A binder for this site on Cas2, a CRISPR-associated protein from Hyphomicrobiales, faces a mixed surface. Nonpolar methionine and proline side chains lie among charged residues and exposed backbone. Covering the nonpolar parts is generally favorable, but each polar group that gives up its water needs a new hydrogen-bond partner.

The target sequence is: MAIYIVTYDLNTPGKDYKDLLAAIRKYTYCHALKSAFFVDSAQTAQQIRDTLMKLIDGNDSLYVMRLTGEWGSNRQMPCSAWLNDGRKF

The starting binder, a nanobody of 118 residues, is: QVQLQESGGGLVQPGGSLRLSCIASGRSIDDYTMGWFRQVPGKERTFVSGIQWFGDDTYYVNSVKGRFTISRDRAKNTVYLQMNSLKPEDTAVYYCAAQDDDSPTDYWGQGTQVTVSS

The two are predicted to dock like this:
């Protein structure tokens, strides 16, 4: 099991990206920022990227990065608490 | 900016239920990620449950999952914590919190005592 940050820049006018957001929500997740999720998964970053990139357009950007240690936030909830609740990095 | 007032705490037997309320004034709860924290004397406040302003997502610490439900009533500018199947380890002062993405400072209520005792 590993923790990833999934972040994106979505640029297609008029598109709501419901399928992308629904796909991310199938993981164990915390929606940290409007364009950023934490995900707890046994998959690799590349596997998560490959699944999600099918749901974005050529103008869009997607990053999936493993969180392997130190992190910090100025916010106590929800995702700081989610990260601290028994998760393995 | 926003003022928060908790209510609904009290003494309850194990297995019982309580509903906490957090009434907000000064600003709409729609502008905030809202949450509940709890504190036992001599320890830091710990997260219980939260509801995001931008996506209707709700979050729970594992120890309360399935027993507690966070909700909001926009018309009453109020956030609730429905607490079911209460256990002695749920005994704490419960605080309502509001997090504004545009502010470095969170807003807190004064707290309401919940005591679960046989």

Every structure and binding outcome here comes from computation, and none from experiment.

In the starting model, binder T33 in CDR1, framework residues F37 and F47, and Q99 in CDR3 gather around target M77. In CDR2, Q52 and Y59 hydrogen-bond to the backbone of target H31, while D57 forms a salt bridge with target R25. The CDR3 backbone bonds to target R75. Each mutant is built on the best design so far, the baseline, and judged against it. Edited residues always belong to the binder.

T33N+Y59P+A97V is predicted to underperform the baseline by a wide margin. Beyond its backbone bond, Y59 rests against target C30 and P78, while T33 touches target M77 and A97 only grazes it. The mutant has no reliable bound pose. Proline removes the tyrosine ring and constrains the backbone, a plausible cause that cannot be separated from the other edits.

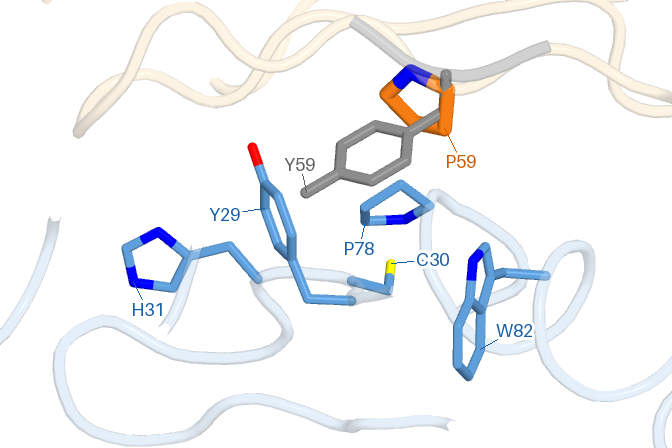
Y59P near target Y29, C30, H31 and P78, with the old side chain gray, the new one orange and the target's residues blue. Each close-up shows one of several predicted models, with close polar atoms joined by dashes; the discussion ignores those that don't recur across predictions.

The S28T+Q99K mutant looks like a far worse binder in the model, and it cannot be placed with confidence. S28 has no lasting contact, whereas Q99 lies against target R75 and M77 and bonds to the latter's backbone. Suspicion falls on lysine, which would bring a positive charge close to an arginine.

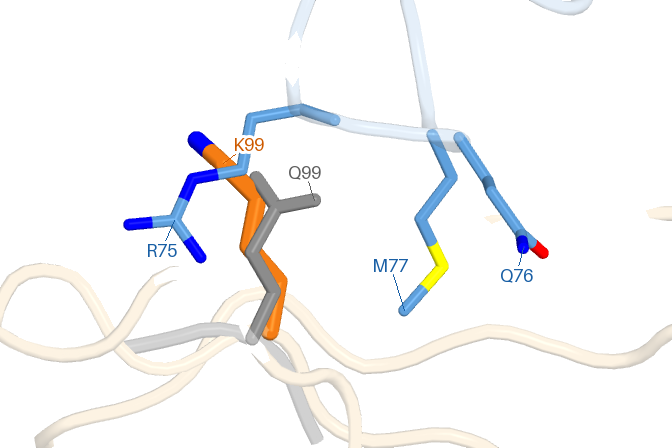
Q99K beside target R75, Q76 and M77.

M34F+G35Q+D100T is expected to bind much less tightly than the baseline. M34 and G35 only brush target M77, and D100 bonds to target R75 through its backbone. No dependable pose emerges. Positions 34 and 35 lie close to the nanobody's core, so extra bulk may disturb the binder itself.

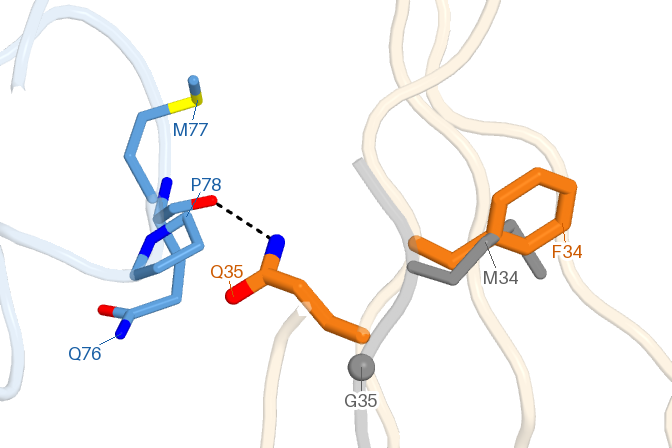
G35Q and M34F with target Q76, M77 and P78.

The G35Y+Q52Y+Q99Y mutant looks like a large step backward in predicted binding. Both glutamines originally bond to target backbone, at H31 and M77, and G35 lies at the edge of that methionine. Three aromatic rings may overcrowd the site, though the new placement is too uncertain to show it.

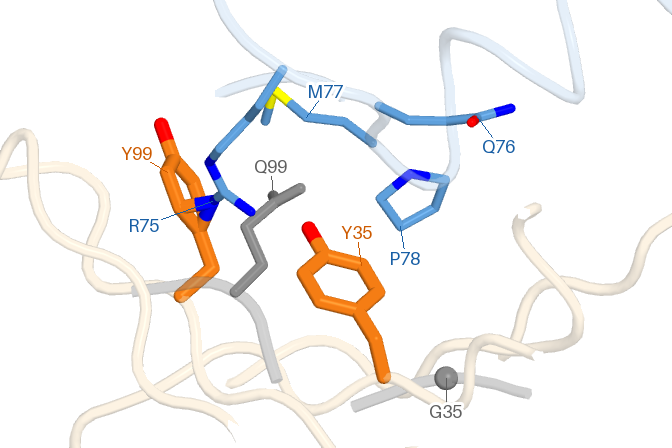
Q99Y and G35Y near target R75, Q76, M77 and P78.

With Y59I+S103P, predicted affinity is lost. Isoleucine touches target P78 and W82 but gives up target C30 and the bond to the H31 backbone. Proline, which has no backbone NH, loses the bond from position 103 to target R75, and binder D101 lets go of that arginine too. The new nonpolar contact apparently cannot pay for the missing hydrogen bonds.

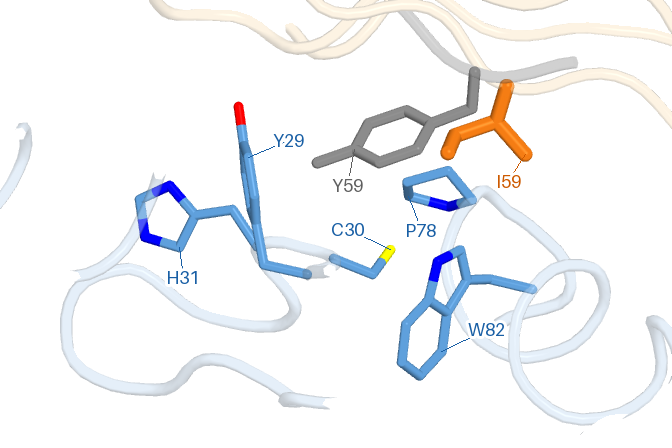
Y59I among target C30, H31, P78 and W82.

M34R+D57L falls far short of the baseline in the prediction, with no trustworthy pose. D57 pairs with target R25 and hydrogen-bonds to target Y29 and H31. Leucine has a similar shape but can do neither job. Arginine at 34, normally an inward-facing position, may add damage of its own.

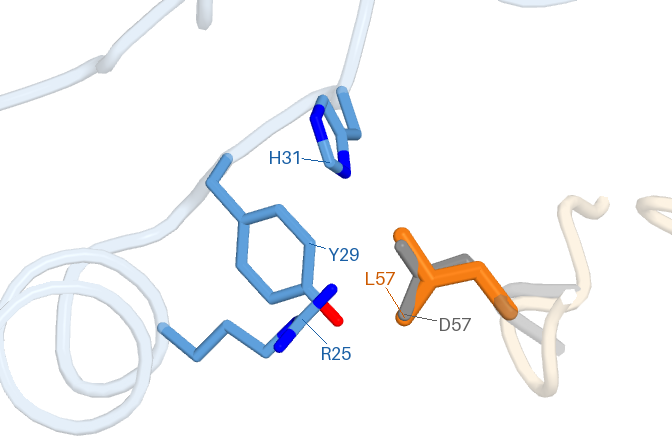
D57L with target R25, Y29 and H31, the mutant laid onto the baseline's pose.

The T33A+Y59M mutant is modelled as a much poorer binder. Alanine shortens a side chain that meets target M77, and methionine lacks the hydroxyl that Y59 offers the target H31 backbone. Either loss could matter, and there is no settled pose to tell them apart.

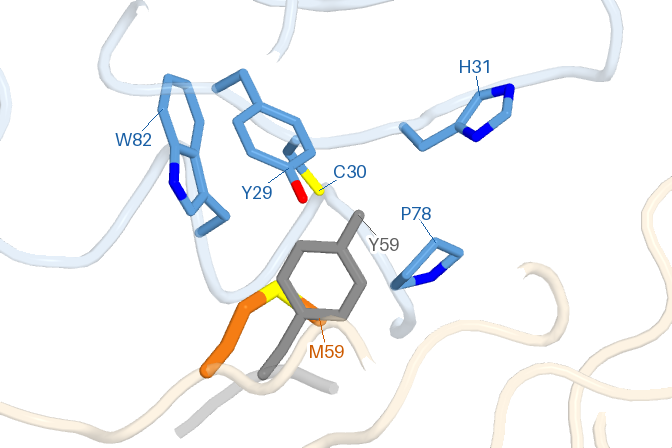
Y59M near target C30, H31, P78 and W82.

S103E+P104K should, by prediction, bind about as well as the baseline. Position 103 loses its backbone bond to target R75, and lysine only skims target N74 and R75, adding little to proline's faint contact. This stretch of CDR3 seems tolerant, but the edits are not kept.

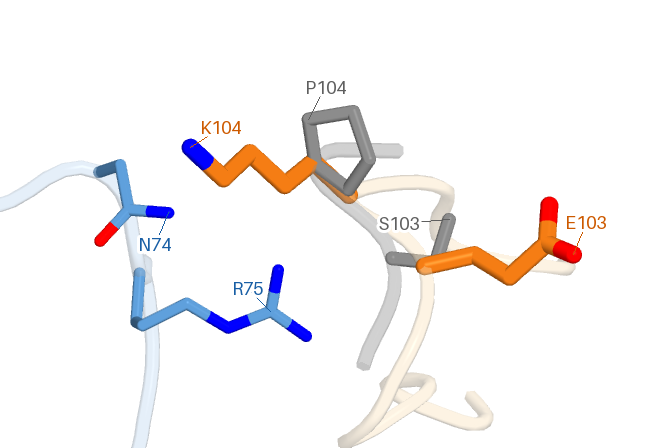
P104K and S103E beside target N74 and R75.

In the model, W53L+S103R looks like a wash, and it is also set aside. Leucine loses the contact that W53 makes with target K34, and binder T33 slips off target M77. Arginine preserves the backbone bond to target R75, which needs no particular side chain. The lost contacts may be minor, or offset in a way the contacts do not reveal.

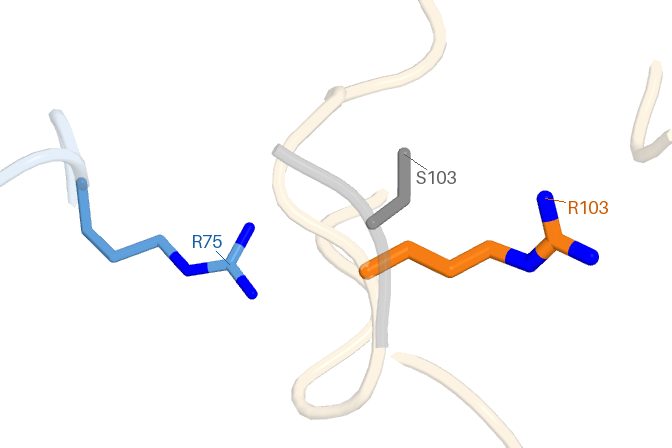
S103R beside target R75.

As a result of T33Y+Y59F+D106S, computed affinity drops sharply and no credible pose remains. Phenylalanine keeps the ring at 59 but removes its hydroxyl, which is tempting to blame. However, tyrosine at 33 adds considerable bulk beside target M77, and serine replaces an acid on the fringe of target R75 and Q76. The hydroxyl is therefore not tested alone.

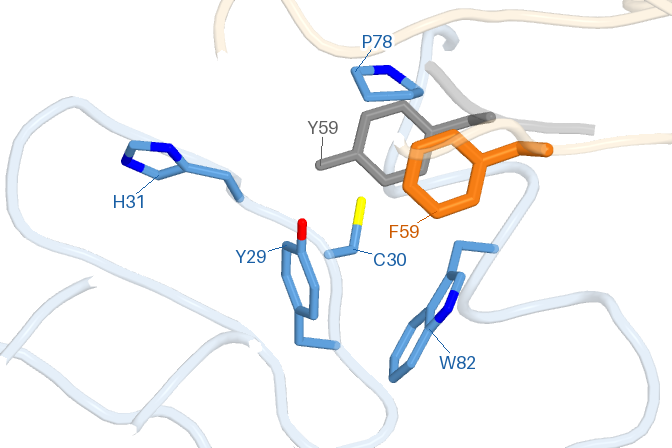
Y59F among target Y29, C30, H31 and P78.

A98S+D100P+P104N is predicted to outperform the baseline. Where P104 hardly reaches target R75, asparagine hydrogen-bonds to target N74. Proline at 100 keeps the backbone bond to target R75 and may stiffen the loop, while position 98 stays marginal. Binder Q99 gains a bond to the target Q76 backbone, and binder D101 loses its bond to R75. The new amide is a plausible contributor, and all three edits pass into the baseline.

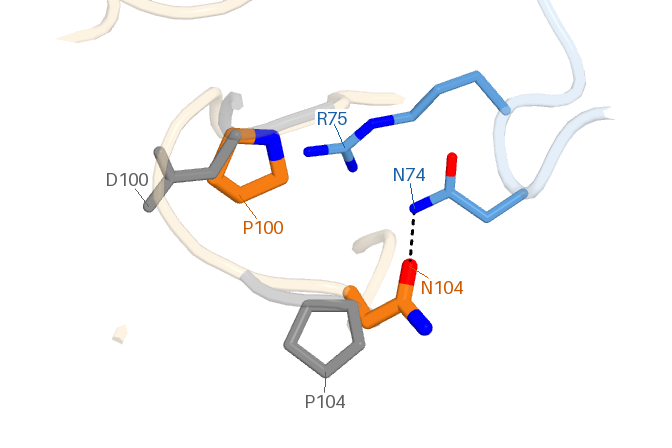
P104N and D100P with target N74 and R75.

Against this new baseline, Y59L+D106Y looks like a far weaker binder in the model. Leucine contacts target C30, P78 and W82 but makes no bond to H31. Tyrosine replaces the bond that D106 now makes to target Q76 with packing and backbone bonds at Q76 and M77, while binder Q99 shifts from target M77 to N74. These gains seem unable to replace what Y59 supplies.

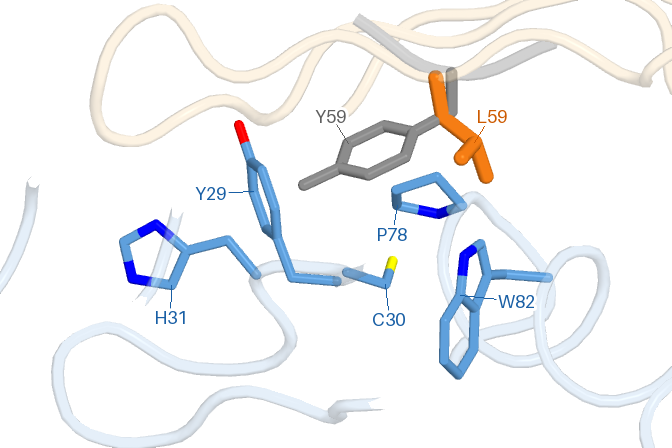
Y59L near target C30, H31, P78 and W82.

Q52V+F54A is expected to bind less tightly than the baseline. Valine loses the bond to the target H31 backbone and scarcely reaches target P78. Alanine abandons target H31, L33 and K34, which F54 covers, and binder W53 also leaves K34. Binder D106 trades its bond to target Q76 for a salt bridge with R75, apparently too little to offset the stripped CDR2.

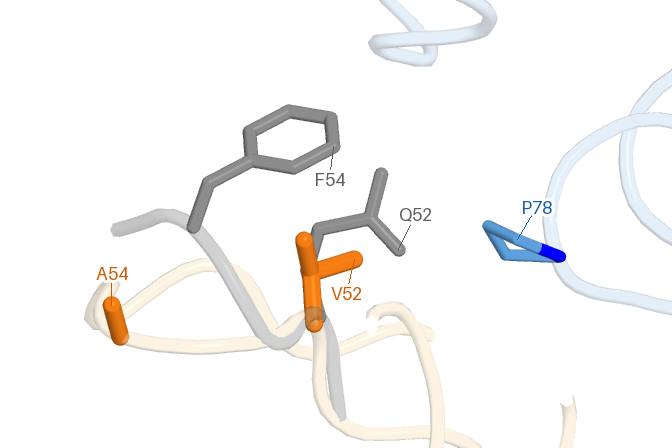
F54A and Q52V with target P78, the old binder laid onto the new pose.

Frankly, M34Q+F54Y+Y59I looks like a major setback for predicted binding. Isoleucine touches only target W82, losing the contacts of Y59, and tyrosine at 54 holds target H31 and K34 but not L33. Position 34 remains peripheral. Binder Q99 and D106 both lose bonds to target Q76, suggesting that the disturbance spreads into CDR3.

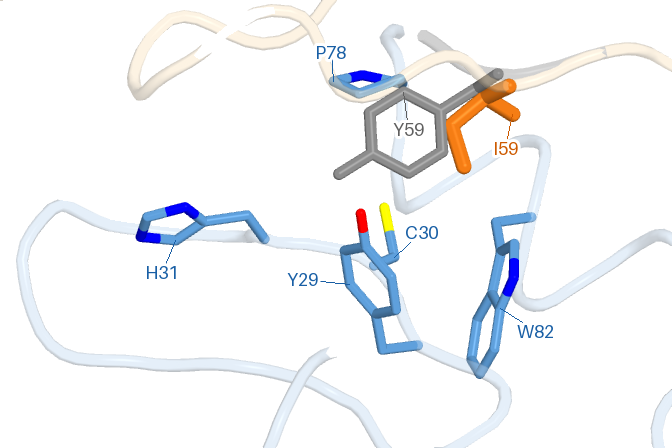
Y59I with target Y29, C30, H31, P78 and W82.

T33M+Q52I+Y59M costs a great deal of predicted affinity, and the mutant finds no convincing placement. Q52 and Y59 both bond to the target H31 backbone, and their nonpolar replacements would probably leave it unsatisfied. Methionine at 33 may also crowd target M77.

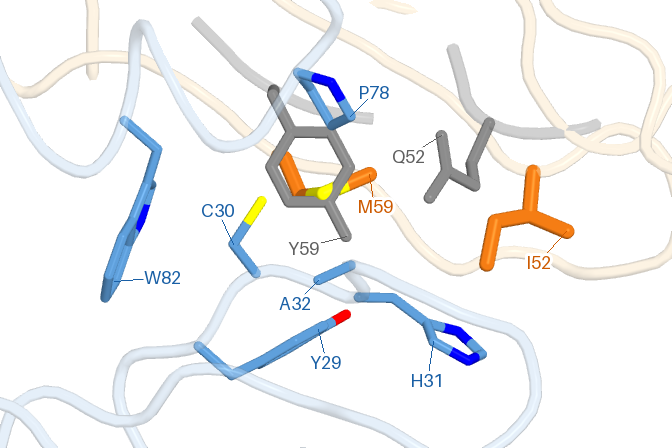
Y59M and Q52I near target C30, H31, A32 and P78.

Q52R+Q99H+S103E performs far below the baseline in the computation. Arginine loses the backbone bond to target H31 and the contact with P78. Nearby, binder W53 leaves target K34, and binder F54 leaves target H31 and L33. Histidine retains only part of the Q99 contacts, while glutamate keeps the backbone bond to target R75. Since S103E appears earlier in a neutral mutant, the glutamine replacements are the likelier causes.

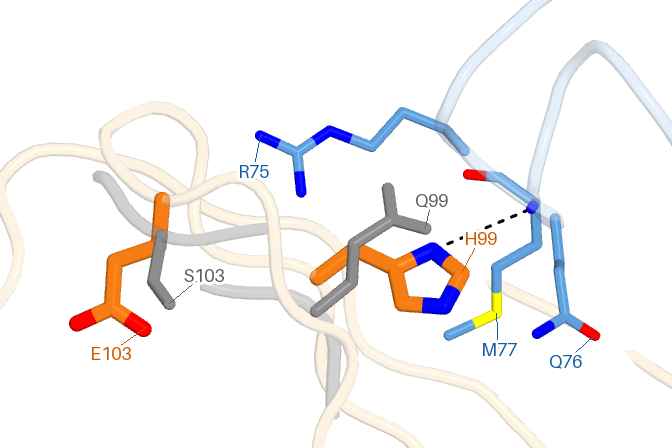
Q99H and S103E beside target R75, Q76 and M77.

The D101Q+D106Q mutant looks like a better binder in the model. Glutamine at 106 keeps the hydrogen bond to target Q76 and, being longer, also lies against it. Position 101 still only grazes target R75. Binder F47 gains target P78, binder Q52 adds a bond to the target A32 backbone, and binder Q99 exchanges its hold on target M77 for a bond to the N74 backbone. Better reach or a lower cost of shedding water may explain the gain, and both edits are carried forward.

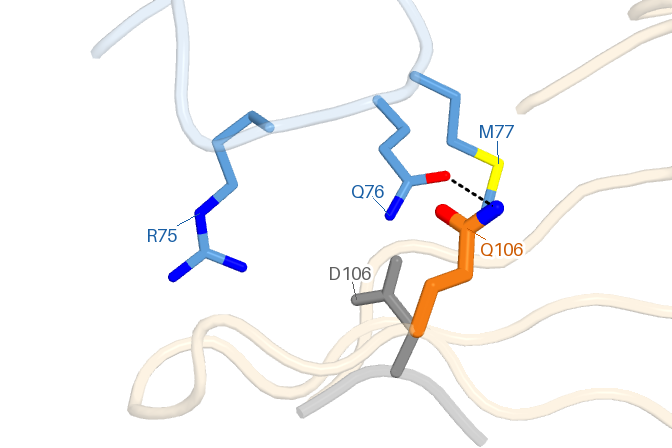
D106Q with target R75, Q76 and M77.

Q52W+N104P should bind far less tightly than that baseline, according to the model. Tryptophan spreads over target H31, A32, L33 and P78 but loses the backbone bonds of Q52. Proline still touches target N74 but makes no hydrogen bond. Binder F47, F54 and D57 each lose some packing, although D57 gains a bond to target H31. At both edited positions, touching seems a poor substitute for bonding.

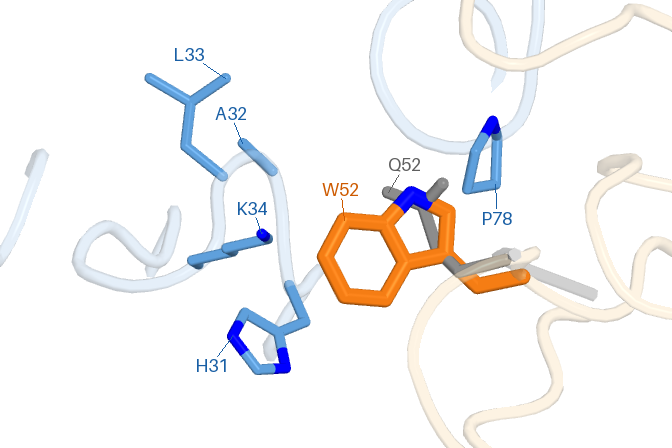
Q52W among target H31, A32, L33, K34 and P78.

The best design overall is the starting nanobody with A98S+D100P+D101Q+P104N+D106Q. It is predicted to bind far better than the start, with moderate confidence in its modelled interface.

Its sequence is: QVQLQESGGGLVQPGGSLRLSCIASGRSIDDYTMGWFRQVPGKERTFVSGIQWFGDDTYYVNSVKGRFTISRDRAKNTVYLQMNSLKPEDTAVYYCASQPQDSNTQYWGQGTQVTVSS

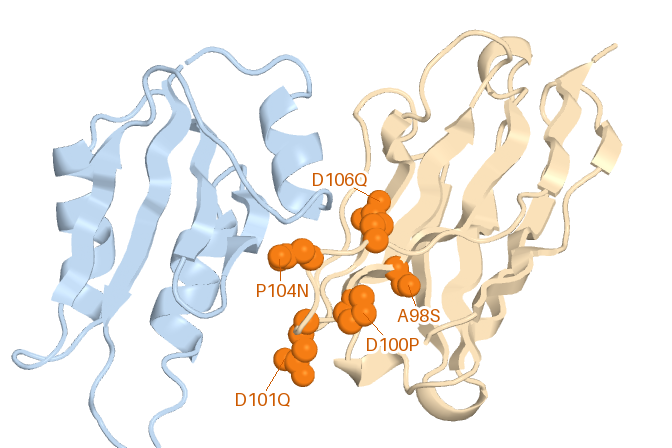
The final complex, with the target pale blue, the binder pale orange and the side chains that differ from the start as orange spheres.

What does this target want? No edit is tested alone, so the lessons are inferences. The predictions favor a CDR2 that satisfies the target backbone at H31 and A32, with glutamine at binder position 52 and tyrosine at 59, both also resting on target P78. Every mutant that replaces either one fares worse. The favored design also keeps an aromatic ring at 54 over target H31, L33 and K34, an acid at 57 facing target R25, and binder N62 bonded to target D85. Binder T33, F37 and F47 cover target M77.

In CDR3, the predictions favor neutral amides: Q99 and N104 toward target N74, and Q106 toward target Q76. Binder P100 and S103 hold target R75 through their backbones, and position 103 appears to accept other polar side chains. The predictions argue against adding bulk at binder positions 33 to 35, replacing Q99 with a basic or aromatic residue, and, most consistently, trading a well-placed side-chain hydrogen bond for nonpolar contact.